Designing a minibinder for a Variovorax phage tail assembly chaperone

Target chaperone: MARLNLKPNPTFKAKVEIMQPGADSVEVEFVFKHRTRDEMDDFVKSLADMSLEDQVLAVACGWELVDPFNEENVKLLAQSYITAPAAIRDTYVRELIKARQKN

Starting minibinder, 89 residues: NLYAGQIEVRAIDDKEAVEIIKSYIKKIFDLINAGKYEEAKELLKDFMEKGPSSKKFVLIKFPDSEEPEEFSITQAKYLIVLYILNLLD

Folding the sequences together gives this model.
């Protein structure tokens, strides 16, 4: 019997590589929001009008940091690690479309 | 820094769709190179809405990757949008 849920979980987890100045990158696990194909089309079309912080808040609802996931700490992450918001968004999109790219 | 449409797109299943994608990419980069960033963003939104979507495949090489990779045309559209947005931000 095949096990495929036609209504997938509302969230999924994936690791995001976050760059550090002068140090090795860190993988941080995020809890991401599932989107259907139609929802994904709407989201990607809207990206040009969103700040990077709002993009992170739109795609994620949790992370494996000791600090709570909220708007204040997302802004602090974005200020402290300037490439992190794009890395989070890009990981999110790639995980949903399951692209087979090797770094 | 001027970008001359460095995204390489090559047909696998649908030459017509690939020519449409290449036309959008060229026009968007022409606008970026002309400093018309808001127009480039509007054309990017138009690409997302009206550009081809399908399960057919395309080969794409982004400048920051070492080798071209195979994607569905819908997946390619998403990744092209992300790449261009990263240039505009």

The site is largely helical and draws on two stretches of the target, Arg37 to Leu52 and Ala86 to Gln101. Nonpolar side chains such as Met40, Val44, Val93 and Ile97 lie among charged ones such as Arg37, Asp41, Asp49 and Arg94. The binder faces them mainly with helices 2 and 3.

All structures and effects on binding described here come from computation, not from experiment. Each candidate mutates the current lead, the best design so far, and is compared with it.

Candidate 1. L79F changes a helix 3 leucine that rests against the target's Arg94 and Ile97. Predicted binding holds steady, so the starting design remains the current lead. Phe79 keeps both contacts and reaches target Val93 as well, but the added surface brings no evident benefit.

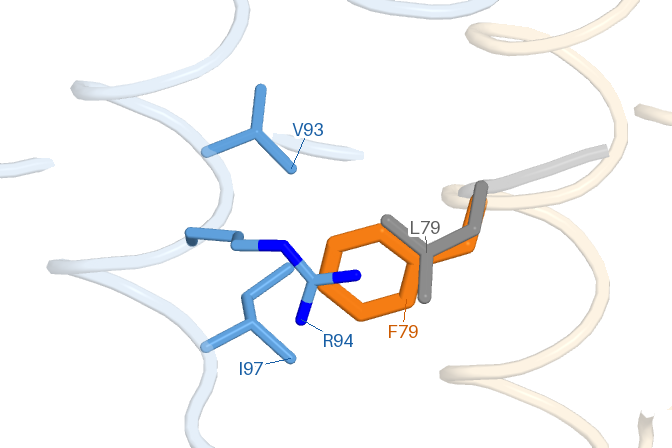
L79F, with the old side chain in gray, the new one in orange, and target Val93, Arg94 and Ile97 in blue. The close-ups each come from a single predicted structure, whose polar contacts are dashed; the text goes by what most predictions agree on, which may be fewer bonds.

Candidate 2. M48H replaces a helix 2 methionine lying against target Val44 and Lys45. Given this mutation, modelled binding drops sharply. The variant cannot be placed reliably on the target, so its contacts are unknown. A rigid, polar ring may fit poorly where a flexible, nonpolar chain sat.

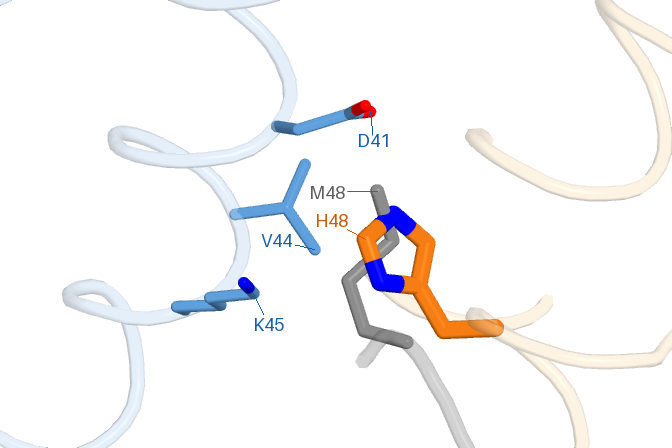
M48H beside target Asp41, Val44 and Lys45.

Candidate 3. L79I returns to the leucine touching target Arg94 and Ile97. When it is introduced, the complex is predicted to be tighter, and this becomes the current lead. Ile79 has the same partners, while binder Glu69 gains a salt bridge to target Arg94. Branching closer to the backbone may seat the binder a little differently.

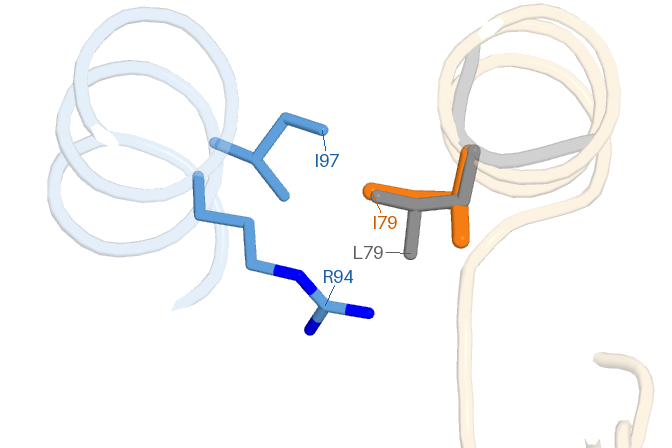
L79I with target Arg94 and Ile97.

Candidate 4. Q75D alters a helix 3 glutamine that touches target Ile97 and Gln101, hydrogen bonding to Gln101 and to the Ile97 backbone. The variant's computed affinity rises above the current lead's, and Q75D is carried forward with L79I. Asp75 stays against Ile97 and trades the hydrogen bonds for a salt bridge with target Arg37, which plausibly explains the gain.

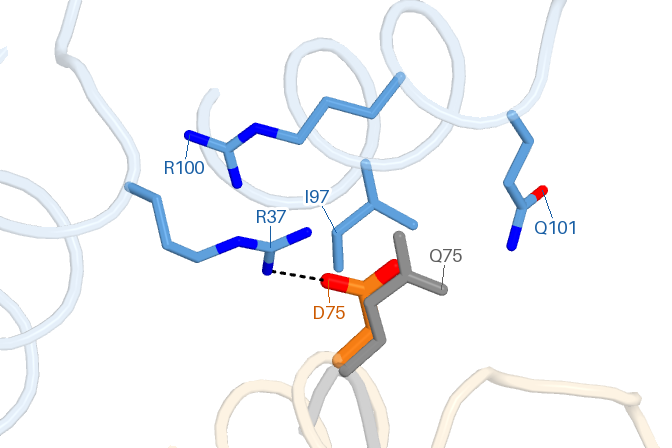
Q75D among target Arg37, Ile97, Arg100 and Gln101.

Candidate 5. D75L swaps that aspartate, paired with target Arg37 and touching Ile97, for a nonpolar residue. As far as predicted binding goes, it is strongly detrimental. Leu75 contacts target Ile97 and Gln101 but cannot pair with Arg37, and binder Glu69 loses its bridge to Arg94. These electrostatic losses probably outweigh the packing.

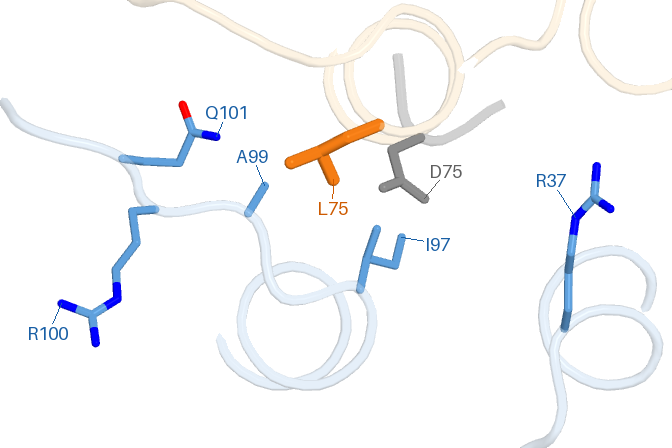
D75L near target Arg37, Ile97, Arg100 and Gln101.

Candidate 6. Consider D75F, which replaces the same aspartate beside target Arg37 and Ile97. Relative to the current lead, expected affinity is lowered. Phe75 spreads over target Ile97, Arg100 and Gln101, apparently without making up for the lost charge pair. Binder Glu69 keeps its bridge this time, perhaps one reason the penalty is milder than with leucine.

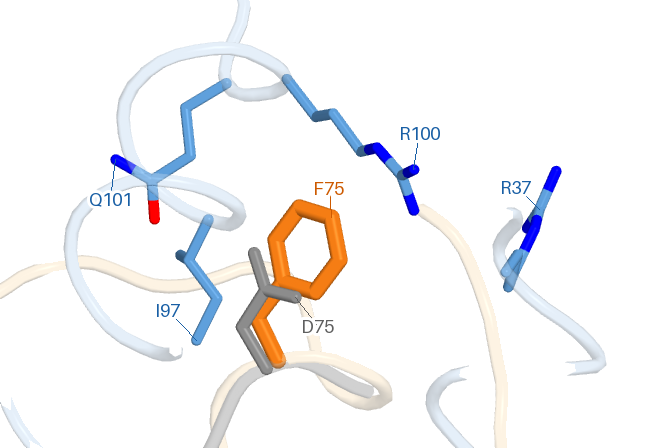
D75F with target Arg37, Ile97, Arg100 and Gln101.

Candidate 7. Y78W enlarges a helix 3 tyrosine that nestles against target Met40, Asp41, Val44 and Ile97 and hydrogen bonds to Arg37 and Asp41. Binding drops, according to the model. Trp78 reaches target Val93 and Arg100 and still bonds to Asp41, but no longer to Arg37. Tyrosine's shape and hydroxyl may matter more than broad coverage.

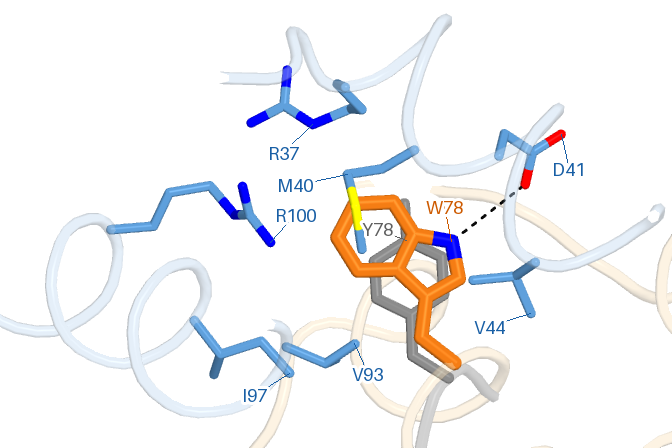
Y78W amid target Arg37, Met40, Asp41, Val44, Val93, Ile97 and Arg100.

Candidate 8. L82M changes a helix 3 leucine set against target Arg89, Asp90 and Val93. With this mutation, predicted binding falls. Met82 touches the same residues, so the contacts do not explain the loss. A more flexible chain may simply cost more to hold in place.

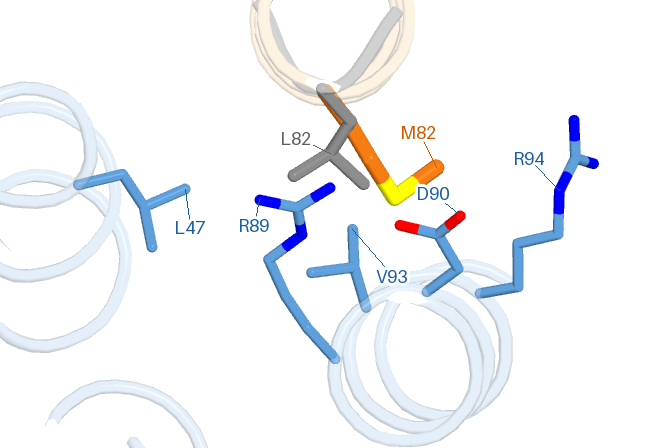
L82M near target Leu47, Arg89, Asp90, Val93 and Arg94.

Candidate 9. E70A trims a strand 3 glutamate that only grazes target Gln101. When it is introduced, the modelled complex is about as tight as before, and the mutation is not kept. Ala70 is just as marginal to the interface, which suggests that the position contributes little.

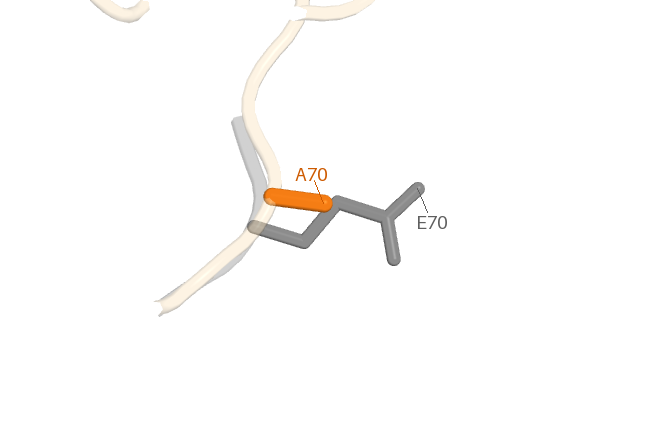
E70A, with no target residue near enough to be drawn.

Candidate 10. M48W puts a large aromatic in place of the helix 2 methionine on target Val44 and Lys45. The variant's predicted affinity sinks far below the current lead's. Trp48 keeps those contacts and hydrogen bonds to the backbone of target Asp41, but binder Tyr78 loses its packing against Asp41, as does Thr74 against Arg37. The bulky ring seems to disturb the way helix 3 sits.

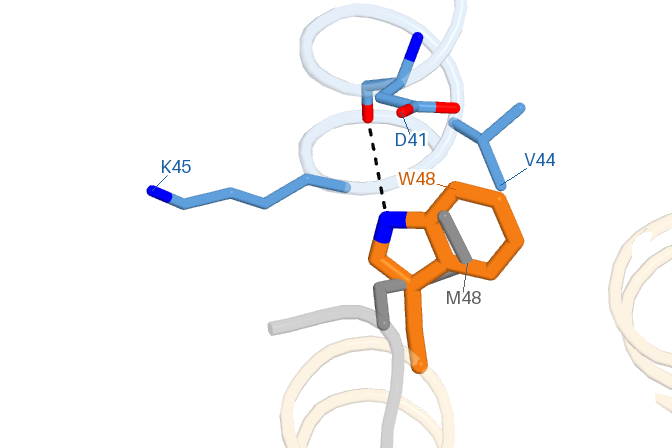
M48W beside target Asp41, Val44 and Lys45.

Candidate 11. F71L shrinks a strand 3 phenylalanine that, in the current lead, merely brushes target Gln101. For computed binding it is beneficial, and it joins L79I/Q75D in the current lead. Leu71 makes only glancing contact with target Ile97 and Gln101, so the contacts leave this gain unexplained.

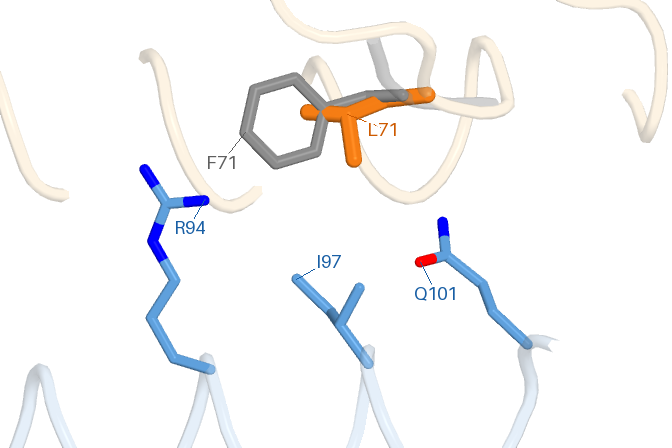
F71L with target Arg94, Ile97 and Gln101.

Candidate 12. Consider L82K, which puts a charge where the helix 3 leucine meets target Arg89, Asp90 and Val93. Expected affinity is greatly lowered. No dependable bound arrangement emerges, so any explanation is tentative. Partly burying a positive charge by Val93 and Arg89 may cost more than the nearby Asp90 can repay.

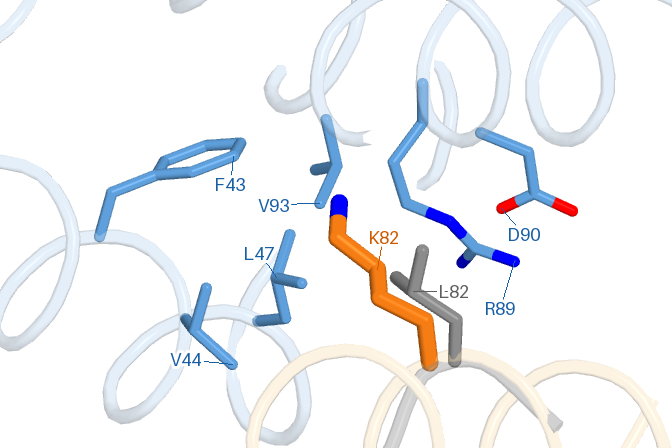
L82K, laid onto the earlier design's pose, with target Phe43, Val44, Leu47, Arg89, Asp90 and Val93.

Candidate 13. Y78D removes the helix 3 ring that spans target Met40, Val44 and Ile97 and hydrogen bonds to Asp41. Binding drops steeply in the model. Asp78 forms a salt bridge with target Arg37, but retains only the Val44 packing and sits near the like-charged Asp41. Pairing with Arg37 apparently cannot offset the repulsion and lost nonpolar contact.

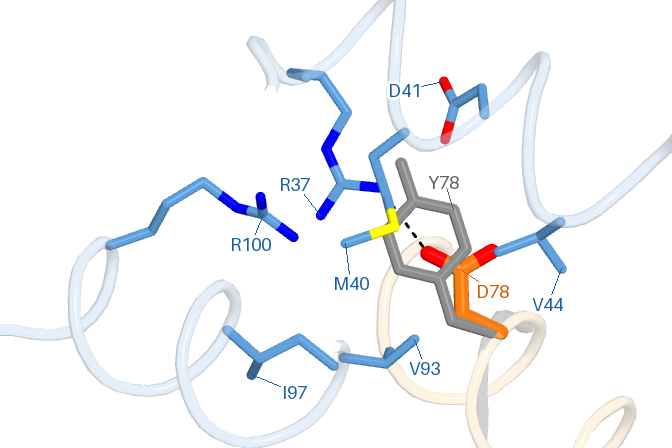
Y78D amid target Arg37, Met40, Asp41, Val44 and Ile97.

Candidate 14. E49T changes a helix 2 glutamate that scarcely reaches target Lys45. Given this mutation, predicted binding stays level, and the current lead stands. Thr49 hydrogen bonds to that lysine, but such a bond may do little more than replace one made with water.

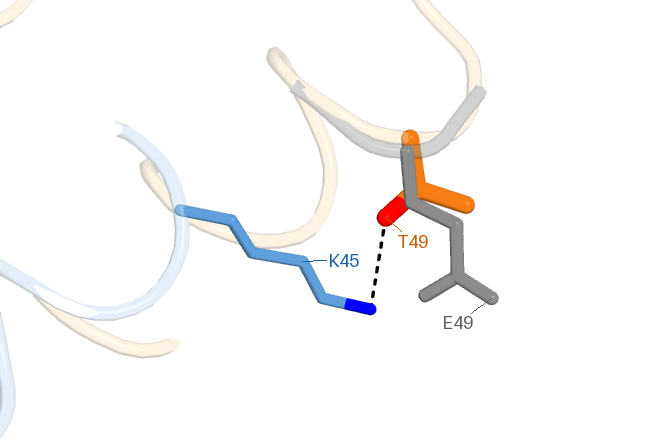
E49T next to target Lys45.

Candidate 15. M48A cuts back the methionine that lies on target Val44 and Lys45. When it is introduced, the computed strength of the complex is essentially unchanged, and Met48 is retained. Ala48 touches only the lysine. The Val44 contact therefore looks dispensable here, and the trouble with histidine and tryptophan more likely comes from their rings than from losing methionine.

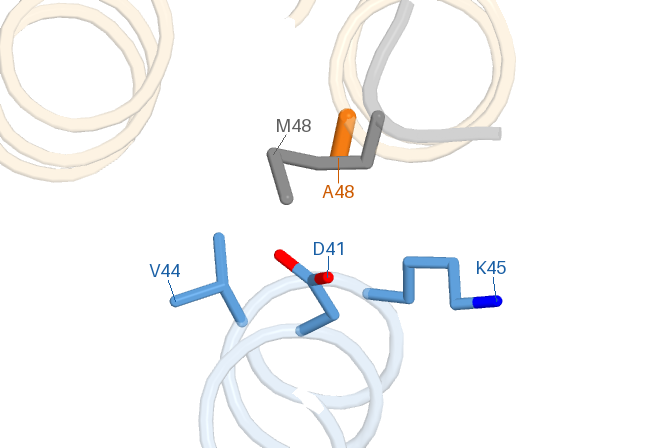
M48A with target Asp41, Val44 and Lys45.

Candidate 16. M48D replaces the same methionine, on target Val44 and Lys45, with an acid. The variant's modelled affinity sinks below the current lead's. Asp48 touches target Lys45 and hydrogen bonds to its backbone, while the binder's own Lys45 stops packing against target Asp49. Since alanine is tolerated, the likely cost is a partly buried charge rather than small size.

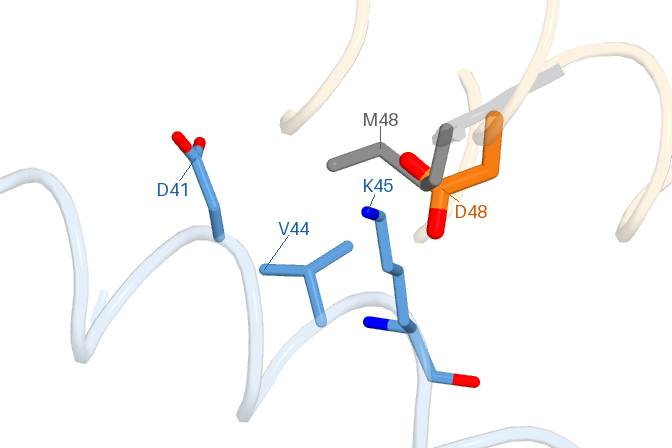
M48D near target Asp41, Val44 and Lys45.

The best design overall is candidate 11, which carries F71L/Q75D/L79I. It is predicted to bind far better than the start, with a confidently modelled interface.

Final sequence: NLYAGQIEVRAIDDKEAVEIIKSYIKKIFDLINAGKYEEAKELLKDFMEKGPSSKKFVLIKFPDSEEPEELSITDAKYIIVLYILNLLD

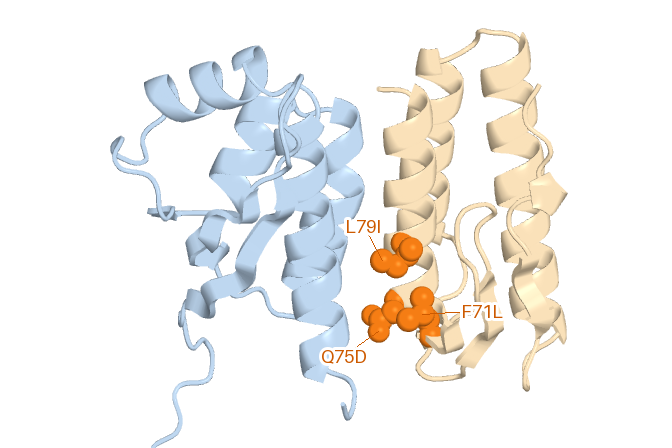
The final complex, with the target in pale blue, the binder in pale orange, and the side chains changed by F71L/Q75D/L79I as orange spheres.

The predictions favor a binder whose helix 3 lays well-fitted, mostly nonpolar side chains across the target's helices. Position 78 prefers tyrosine, which covers target Met40, Val44 and Ile97 while bonding to Asp41. Position 82 prefers leucine against target Val93, and position 79 prefers isoleucine against Arg94 and Ile97. Binder Val81 and Leu85 extend the packing and Asn86 hydrogen bonds to target Arg89 and Asp90, though none of these is varied here.

Around that core, the models favor complementary charge. Aspartate is the best residue tried at position 75, probably because of target Arg37, although the final model shows only its Ile97 contact and not the salt bridge. Binder Glu69 pairs with target Arg94, and binder Lys45 with target Asp49. Leucine is preferred to phenylalanine at 71, and either methionine or alanine serves at 48.

The predictions argue against histidine, tryptophan or aspartate at 48, nonpolar residues at 75, tryptophan or aspartate at 78, and methionine or lysine at 82. On this target, they reward suitable shape and charge more than added contact.